Fitting a helical minibinder to an antibiotic biosynthesis monooxygenase

How does a small protein grip a surface that is part grease and part acid? This site on the antibiotic biosynthesis monooxygenase of Phaeobacter italicus has leucine, phenylalanine and methionine side chains bordered by glutamates and an aspartate. A binder has to cover the oily parts without stranding the charges away from water.

The target sequence: MWCKTNSEPQRESTVQEAIIVTIKPIRETREALISMLKGMIRKTQDFPGCLTARFLDSQDRKELVIFQVWDSSEALEAYLTWRAERGDFMQINDYIEEEQVFRTYSVLV

The starting design, an 82-residue minibinder: NRRFSSSEALRILRLILERLAALLASDDLDDAIRELEFYRRIVNELIESEDPEVRRKARQIKYQIIIILLIVERRRRRRRRQ

Computed backbone of the complex, before any changes:
Amino acid sequence: MWCKTNSEPQRESTVQEAIIVTIKPIRETREALISMLKGMIRKTQDFPGCLTARFLDSQDRKELVIFQVWDSSEALEAYLTWRAERGDFMQINDYIEEEQVFRTYSVLV
Amino acid sequence: NRRFSSSEALRILRLILERLAALLASDDLDDAIRELEFYRRIVNELIESEDPEVRRKARQIKYQIIIILLIVERRRRRRRRQ
């Protein structure tokens, strides 16, 4: 059987992907927002295909960053779809100064 | 800004919200993106409403629009690479 070798350029589903979410917290309620996001991110760490989910604070404490790596484009899309349909992230809207910024990336190494 | 009364604004927001699931499931990705961007412009106006309930609801719906746009735009990029 001659079924080995590089036969397919279908690499999209096997490339790991990252998403970075940048959040500008309202100063007076920053700690409440952090507490809420910690809970949500811990649940994300258990979502199928999540390889890591980290929650970061900038050195000047003016920006929060959610950094996640997913094992495939399909896994990240499934997570985003699930998040959009739940609507539970709507609670943080009263705690942020402006809309969140989302950027996605292919992982090269 | 008084472009919409509070009741008109809330009705518009409900209609947008009800449409979002269909846009997320749409196979016509270019049309879905255009419709989502149109709703984003409307919602951006309603975020400036004098009515706190309208502002709160508009911000909630804007978040969903942003996430769904991210998903649909990613699907369009994959389709164009193939």

Every structure and every effect on binding described here comes from computer prediction, not measurement. The binder meets the target mainly through its third helix. Each candidate mutates the binder and is compared with the working design, the best version so far.

What is the expected effect of phenylalanine in place of Arg40, a second-helix residue that only grazes the target's Glu99? Binding is probably much diminished. The ring finds no steady partner. Losing a positive charge near an acidic surface may matter, but so faint a contact hardly explains so large a drop.

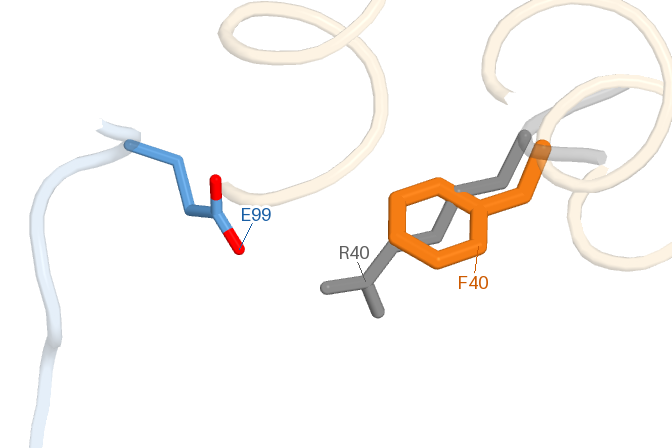
Phenylalanine in place of Arg40 near Glu99, with the old side chain gray, the new one orange and target residues blue. Dashes in these pictures mark polar contacts in a single prediction; the discussion ignores those that don't recur across predictions.

Does leucine in place of Gln60, which rests on the target's Met90 from the third helix, sacrifice binding strength? Yes, predicted strength falls. Leucine lies against the same methionine, a reasonable pairing of oily groups, so the contacts leave the loss unexplained.

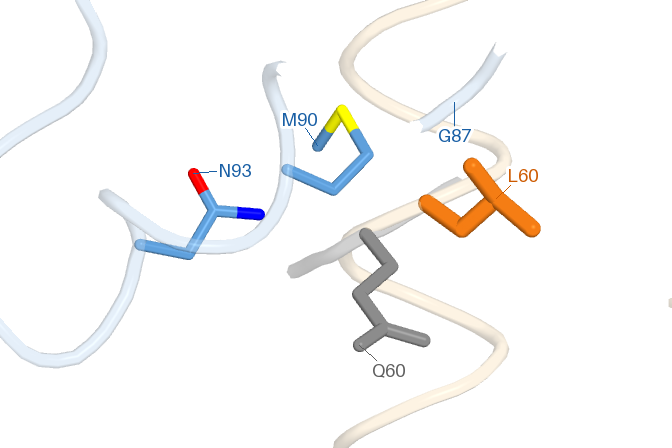
Leucine in place of Gln60, with the target's Gly87, Met90 and Asn93.

Further along that helix, Ile71 sits against the target's Glu77, Leu80 and Thr81. How would arginine there change the interaction? It is predicted to weaken it severely, and no reliable bound arrangement emerges. Despite the nearby glutamate, a long charged side chain probably fits poorly where a compact one covered Leu80.

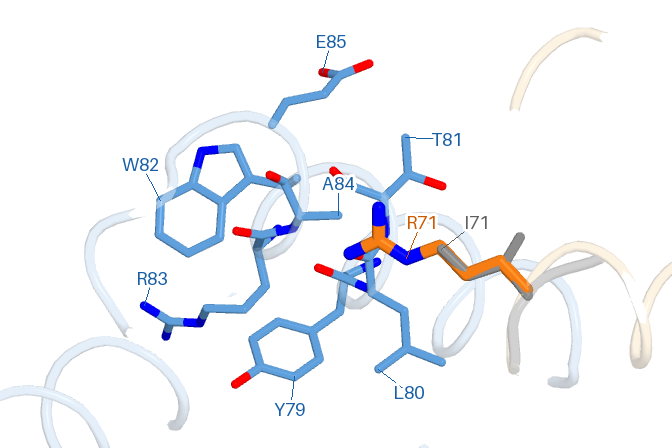
Arginine in place of Ile71, laid onto the earlier design's pose beside the target's Leu80, Thr81 and Ala84.

A turn later, Arg74 forms a salt bridge with the target's Glu17, hydrogen bonds to its Ser73 and Thr104, and leans on its Leu76. What should we expect from isoleucine in its place? Probably improved binding. Isoleucine nestles against Ser73 and Leu76, while the binder's Arg81 takes over Glu17 and its Arg78 pairs with the target's Glu74. A nonpolar group seems to suit this spot, with other arginines handling the acids. This becomes the working design.

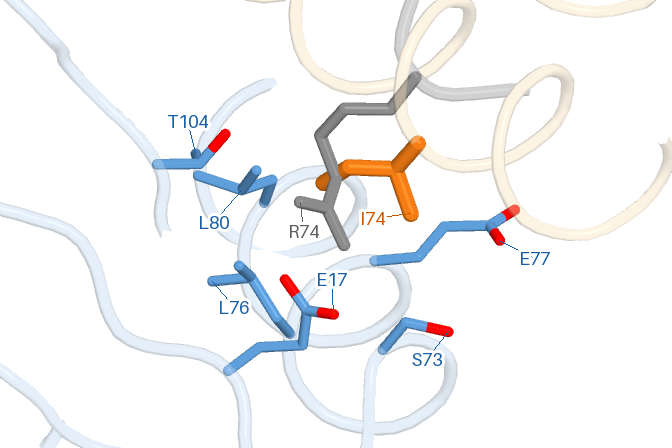
Isoleucine in place of Arg74, with the target's Glu17, Ser73, Leu76 and Thr104.

The next candidate has glutamine in place of Arg19, valine in place of Ile71 and glutamine in place of Arg81. Arg19, on the first helix, has no steady target contact, Ile71 touches the target's Glu77, Leu80 and Thr81, and Arg81 pairs with its Glu17. Does the trio sacrifice strength? No, predicted strength improves. Valine keeps Leu80 and Thr81, Gln81 brushes the target's Glu12, and Gln19 stays clear. The binder's Leu24 also settles onto the target's Ala84 and Glu85, suggesting a small shift in seating. No single mutation can be credited, and all three carry forward.

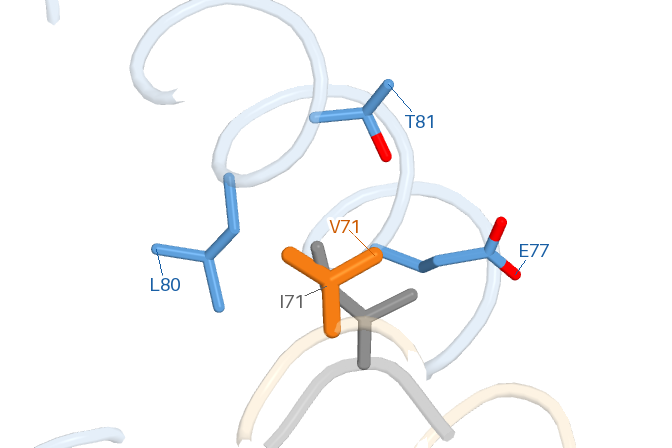
Valine in place of Ile71, with the target's Glu77, Leu80 and Thr81.

In the working design, Gln64 hydrogen bonds to the backbone of the target's Ala84 and lies against its Met90. How would asparagine in its place change the interaction? It would be expected to weaken it. The hydrogen bond disappears and Met90 is only skimmed. Asparagine offers the same amide on a shorter stalk, which apparently cannot reach.

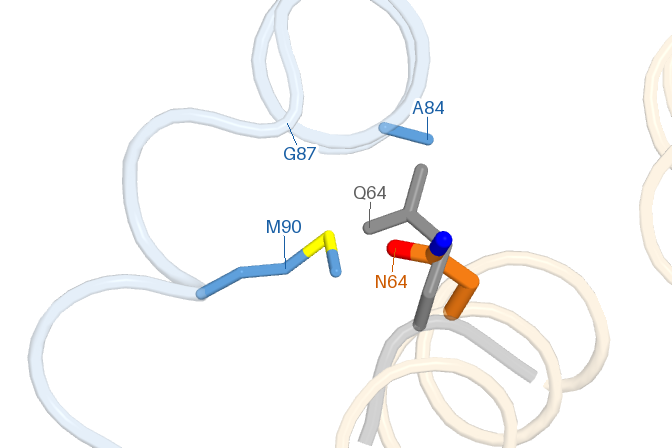
Asparagine in place of Gln64, with the target's Ala84, Gly87 and Met90.

What is the likely outcome of phenylalanine in place of Leu24, the first-helix residue resting on the target's Ala84 and Glu85? Probably diminished binding. The ring moves to the target's Thr81, and Gln64 loses its hydrogen bond. The extra bulk may disturb how the binder sits against this target helix.

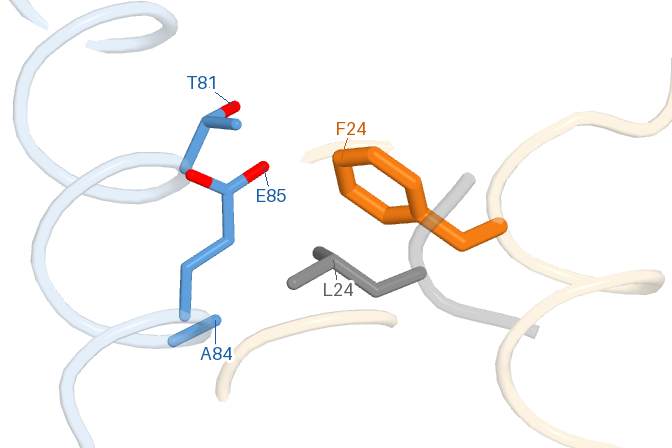
Phenylalanine in place of Leu24, with the target's Thr81, Ala84 and Glu85.

Tyr63, on the third helix, spreads across the target's Phe89, Ile92, Gln100 and Phe102. Does alanine in its place sacrifice strength? No, modelled strength improves. Alanine only just reaches the target's Phe89 and Asn93, and the binder's Arg40 loses a salt bridge it had formed with Glu99. The contacts don't explain the gain, though the ring may have been crowding the interface. Alanine joins the working design.

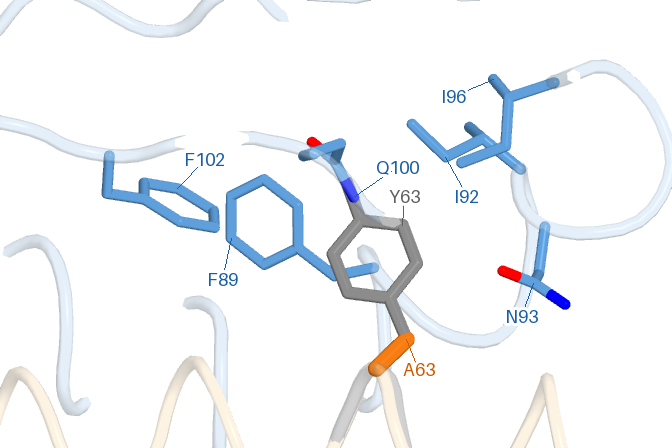
Alanine in place of Tyr63, with the target's Phe89, Ile92, Gln100 and Phe102.

How would glutamate in place of Gln60, alanine in place of Leu70 and asparagine in place of Arg77 change the interaction? The originals touch, respectively, the target's Met90, its Leu80 and Phe102, and its Glu17 through a salt bridge. The set is predicted to weaken it. Glu60 keeps Met90, but Ala70 reaches only Phe102 and Asn77 has no steady partner. Thinner hydrophobic cover and a more negative binder could both contribute.

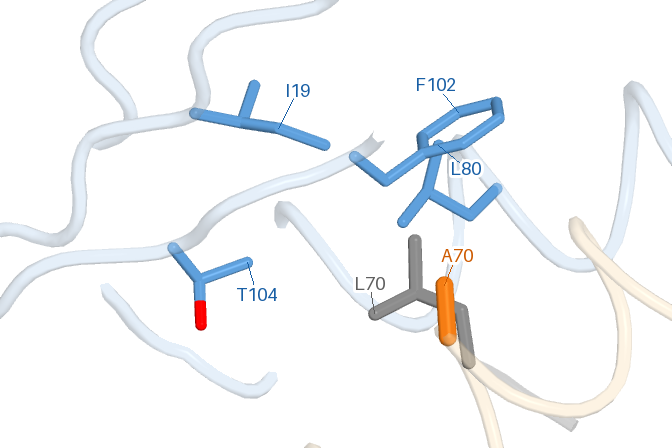
Alanine in place of Leu70, with the target's Ile19, Leu80, Phe102 and Thr104.

What is the expected result of putting arginine back in place of Gln81, which now has no steady target contact near the binder's tail? Probably unchanged binding. Arginine only brushes the target's Glu12, Ser13 and Ser73. It may have little to add now that the binder's Arg77 pairs with the target's Glu17, and glutamine stays.

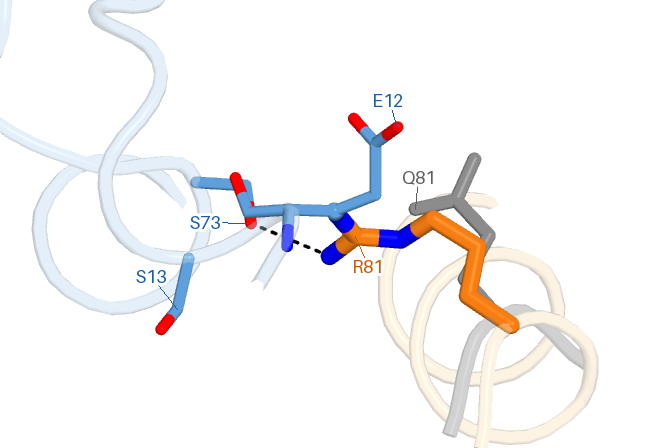
Arginine in place of Gln81, with the target's Glu12, Ser13 and Ser73.

Another candidate has arginine in place of Gln64, methionine in place of Leu70 and proline in place of Arg78. Gln64 holds the target's Ala84 backbone and Met90, Leu70 covers its Leu80 and Phe102, and Arg78 engages its Ser73, Glu74 and Glu77. Is strength sacrificed? Yes, heavily, according to the prediction. Met70 keeps leucine's partners, but Arg64 drops the backbone hydrogen bond and Pro78 loses hold of the target. Proline also disrupts helices, which makes it a suspect, though it is not tested alone.

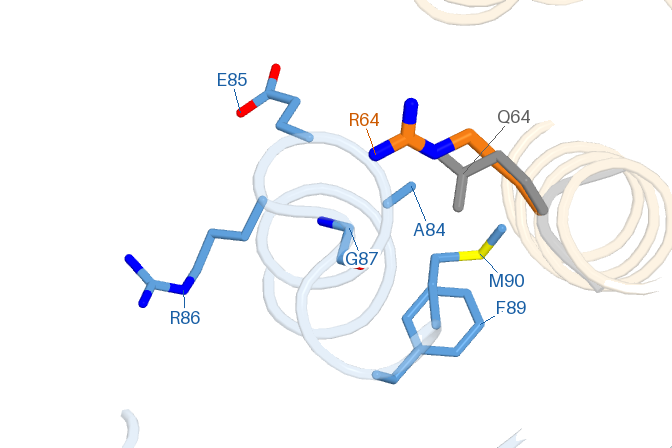
Arginine in place of Gln64, with the target's Ala84, Gly87, Phe89 and Met90.

How would methionine in place of Ile66, which lies against the target's Glu99 and Phe102, change the interaction? It likely wouldn't change the predicted binding. Methionine leaves Phe102 and merely skims Glu99, suggesting that this position bears little load. Isoleucine is retained.

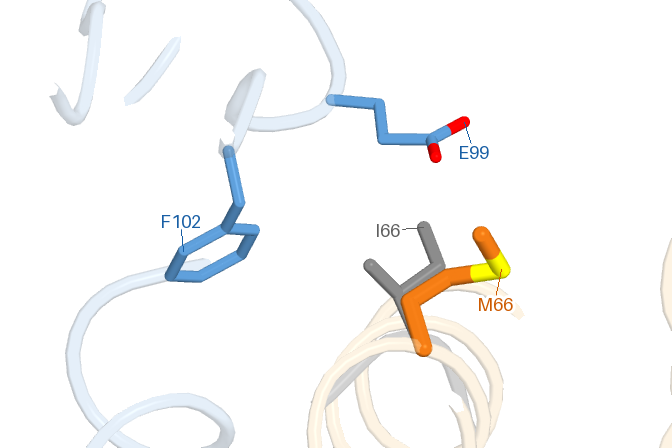
Methionine in place of Ile66, with the target's Glu99 and Phe102.

What is the expected outcome of leucine in place of Gln60 in the current working design, where the glutamine still rests on the target's Met90? Probably unchanged binding, so it is not adopted. Leucine keeps that contact, while the binder's Leu17 slips off Met90. The same mutation hurt the starting design, so its cost seems to depend on the surroundings, and in neither setting does extra grease help.

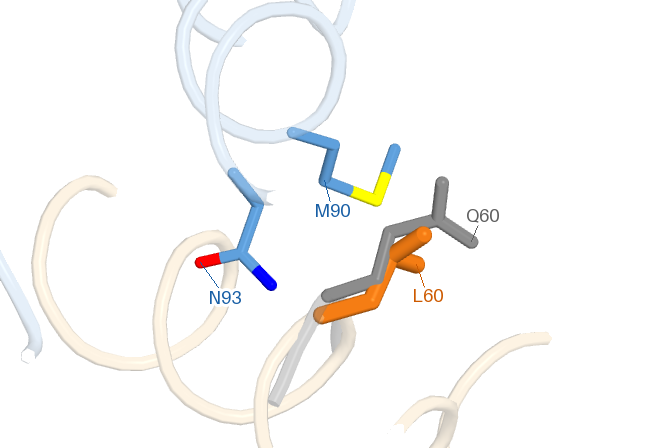
Leucine in place of Gln60, with the target's Met90 and Asn93.

Does combining glutamate in place of Leu24, asparagine in place of Arg59 and methionine in place of Ile61 sacrifice strength? Leu24 rests on the target's Ala84 and Glu85, Arg59 hydrogen bonds to the backbone of its Asn93, Ile96 and Glu97, and Ile61 has no steady target contact. Yes, predicted strength drops sharply. Glu24 only grazes the target's Thr81, Asn59 keeps just Asn93, Met61 stays clear, and the binder's Arg56 loses the target's Asp94. Repulsion between the new glutamate and the target's Glu85 is plausible, but the blame cannot be divided.

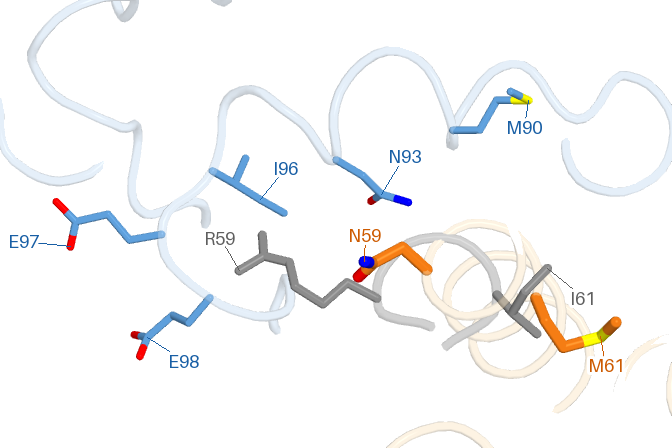
Asparagine in place of Arg59 and methionine in place of Ile61, with the target's Met90, Asn93, Ile96 and Glu97.

How would restoring isoleucine in place of Val71, which covers the target's Leu80 and Thr81, change the interaction? The prediction is that it wouldn't. Isoleucine touches the target's Glu77 and Leu80, and the binder's Leu24 slides over to Thr81. Either compact, branched side chain appears to fit, and valine stays.

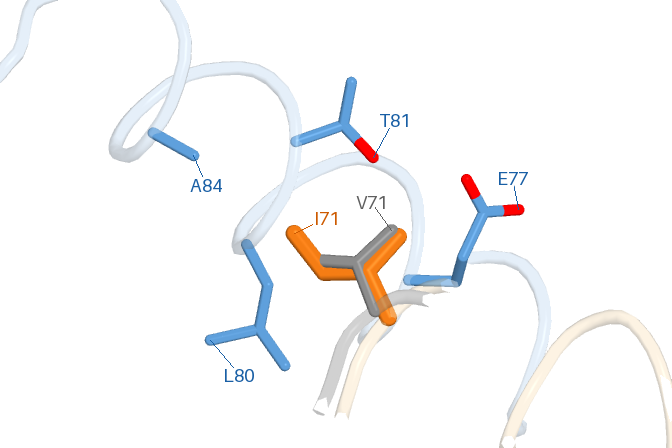
Isoleucine in place of Val71, with the target's Glu77, Leu80, Thr81 and Ala84.

What should we expect from phenylalanine in place of that same Val71, over the target's Leu80 and Thr81? Probably diminished binding. The ring adds the target's Glu77 and Ala84, but the binder's Leu17 and Leu24 lose their holds on Met90, Ala84 and Glu85. A large group here may lever the first helix away, which fits the poor showing of arginine at this position.

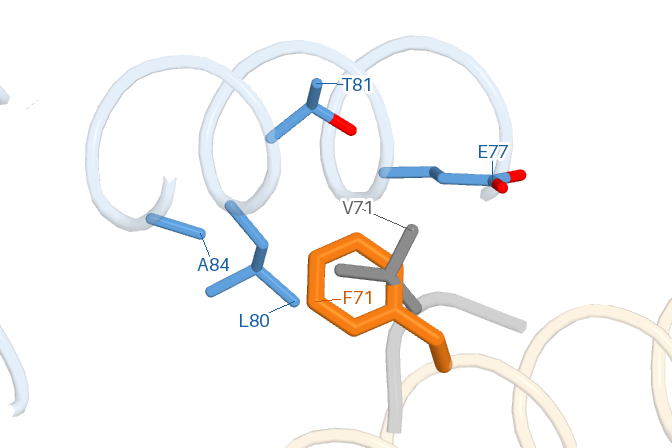
Phenylalanine in place of Val71, with the target's Glu77, Leu80, Thr81 and Ala84.

Now take valine in place of Ile66, methionine in place of Ile68 and asparagine in place of Ile74. Ile66 meets the target's Glu99 and Phe102, Ile68 skims its Ala84, and Ile74 sits on its Leu76 and Glu77. Do these sacrifice strength? Yes, modelled strength declines. Val66 keeps Phe102 and Met68 still skims Ala84, but Asn74 leaves Leu76 and makes only glancing polar contacts. That agrees with a preference for nonpolar residues at 74, without isolating it.

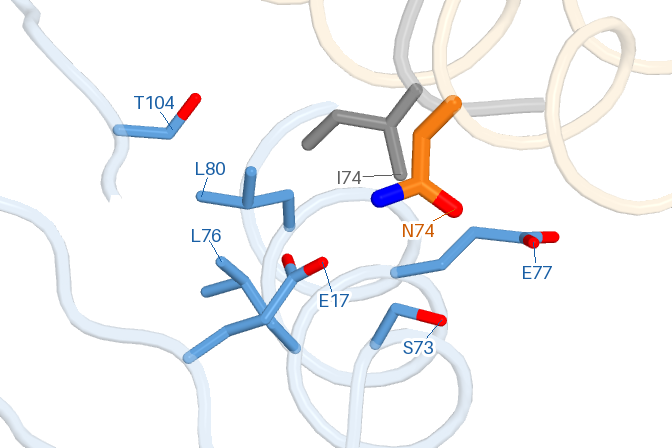
Asparagine in place of Ile74, with the target's Glu17, Ser73, Leu76 and Glu77.

How would alanine in place of Leu70, phenylalanine in place of Arg78 and arginine in place of Gln81 change the interaction? Leu70 covers the target's Leu80 and Phe102, Arg78 engages its Ser73, Glu74 and Glu77, and Gln81 has no steady partner. They would be expected to weaken it. Ala70 loses Leu80, Phe78 only leans on Glu74, and Arg81 approaches the target's similarly charged Arg11. Since Arg81 alone is neutral, the lost packing and lost polar bonds are likelier causes.

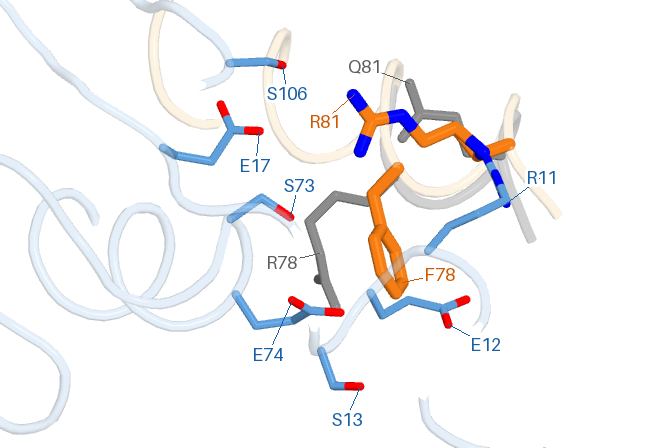
Phenylalanine in place of Arg78 and arginine in place of Gln81, with the target's Arg11, Ser73 and Glu74.

What is the expected outcome of threonine in place of Arg59, with its hydrogen bonds to the backbone of the target's Asn93, Ile96 and Glu97? Probably unchanged binding. Threonine bonds only to Asn93, so arginine's reach into the loop looks dispensable, perhaps because water serves those backbone groups nearly as well. The working design keeps arginine.

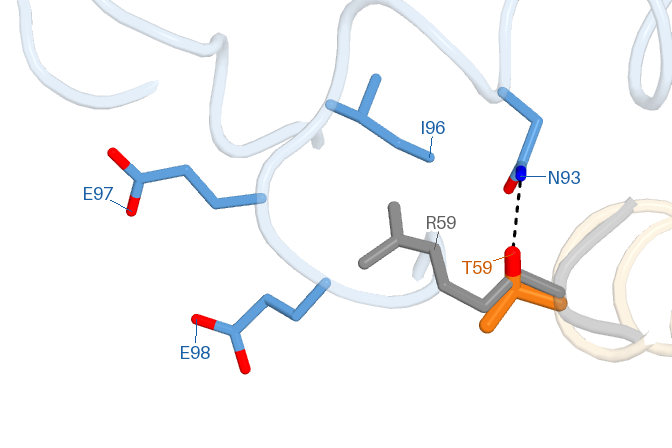
Threonine in place of Arg59, with the target's Asn93, Ile96, Glu97 and Glu98.

The best design overall carries Gln19, Ala63, Val71, Ile74 and Gln81. It is predicted to bind far better than the starting design, with a confidently modelled interface.

Its sequence: NRRFSSSEALRILRLILEQLAALLASDDLDDAIRELEFYRRIVNELIESEDPEVRRKARQIKAQIIIILLVVEIRRRRRRQQ

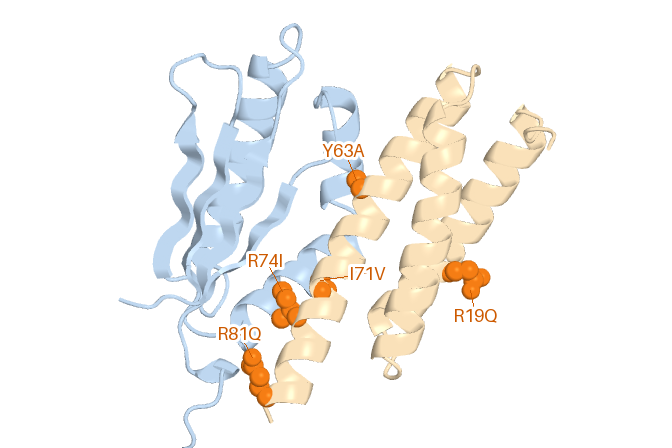
The whole final complex, with the target pale blue, the binder pale orange and the side chains that differ from the start as orange spheres.

For this target, the predictions favor a stripe of modest aliphatic side chains along the binder's third helix. Ile67 and Leu70 cover the target's Leu80 and Phe102, valine or isoleucine at 71 sits on Leu80, and isoleucine at 74 meets Leu76. Alanine is preferred to tyrosine at 63, and glutamine at 64 has the length to reach the target's Ala84 backbone. From the first helix, Leu17 and Leu24 add cover over the target's Met90 and Ala84.

Around that stripe, the favored design keeps positive charges: Arg56 for the target's Asp94, Lys62 for its Glu99, Arg75 and Arg78 for its Glu77, and Arg77 for its Glu17. The support for these is less direct, since none is mutated alone. Binder positions 59, 66 and 81 tolerate the single substitutions tried.

The predictions argue against phenylalanine at 24, 40 or 71, arginine at 71 or 74, and a shortened amide at 64. More tentatively, because they appear only in combinations, they disfavor alanine at 70, asparagine at 74, proline or phenylalanine at 78, and new glutamates facing this already acidic surface.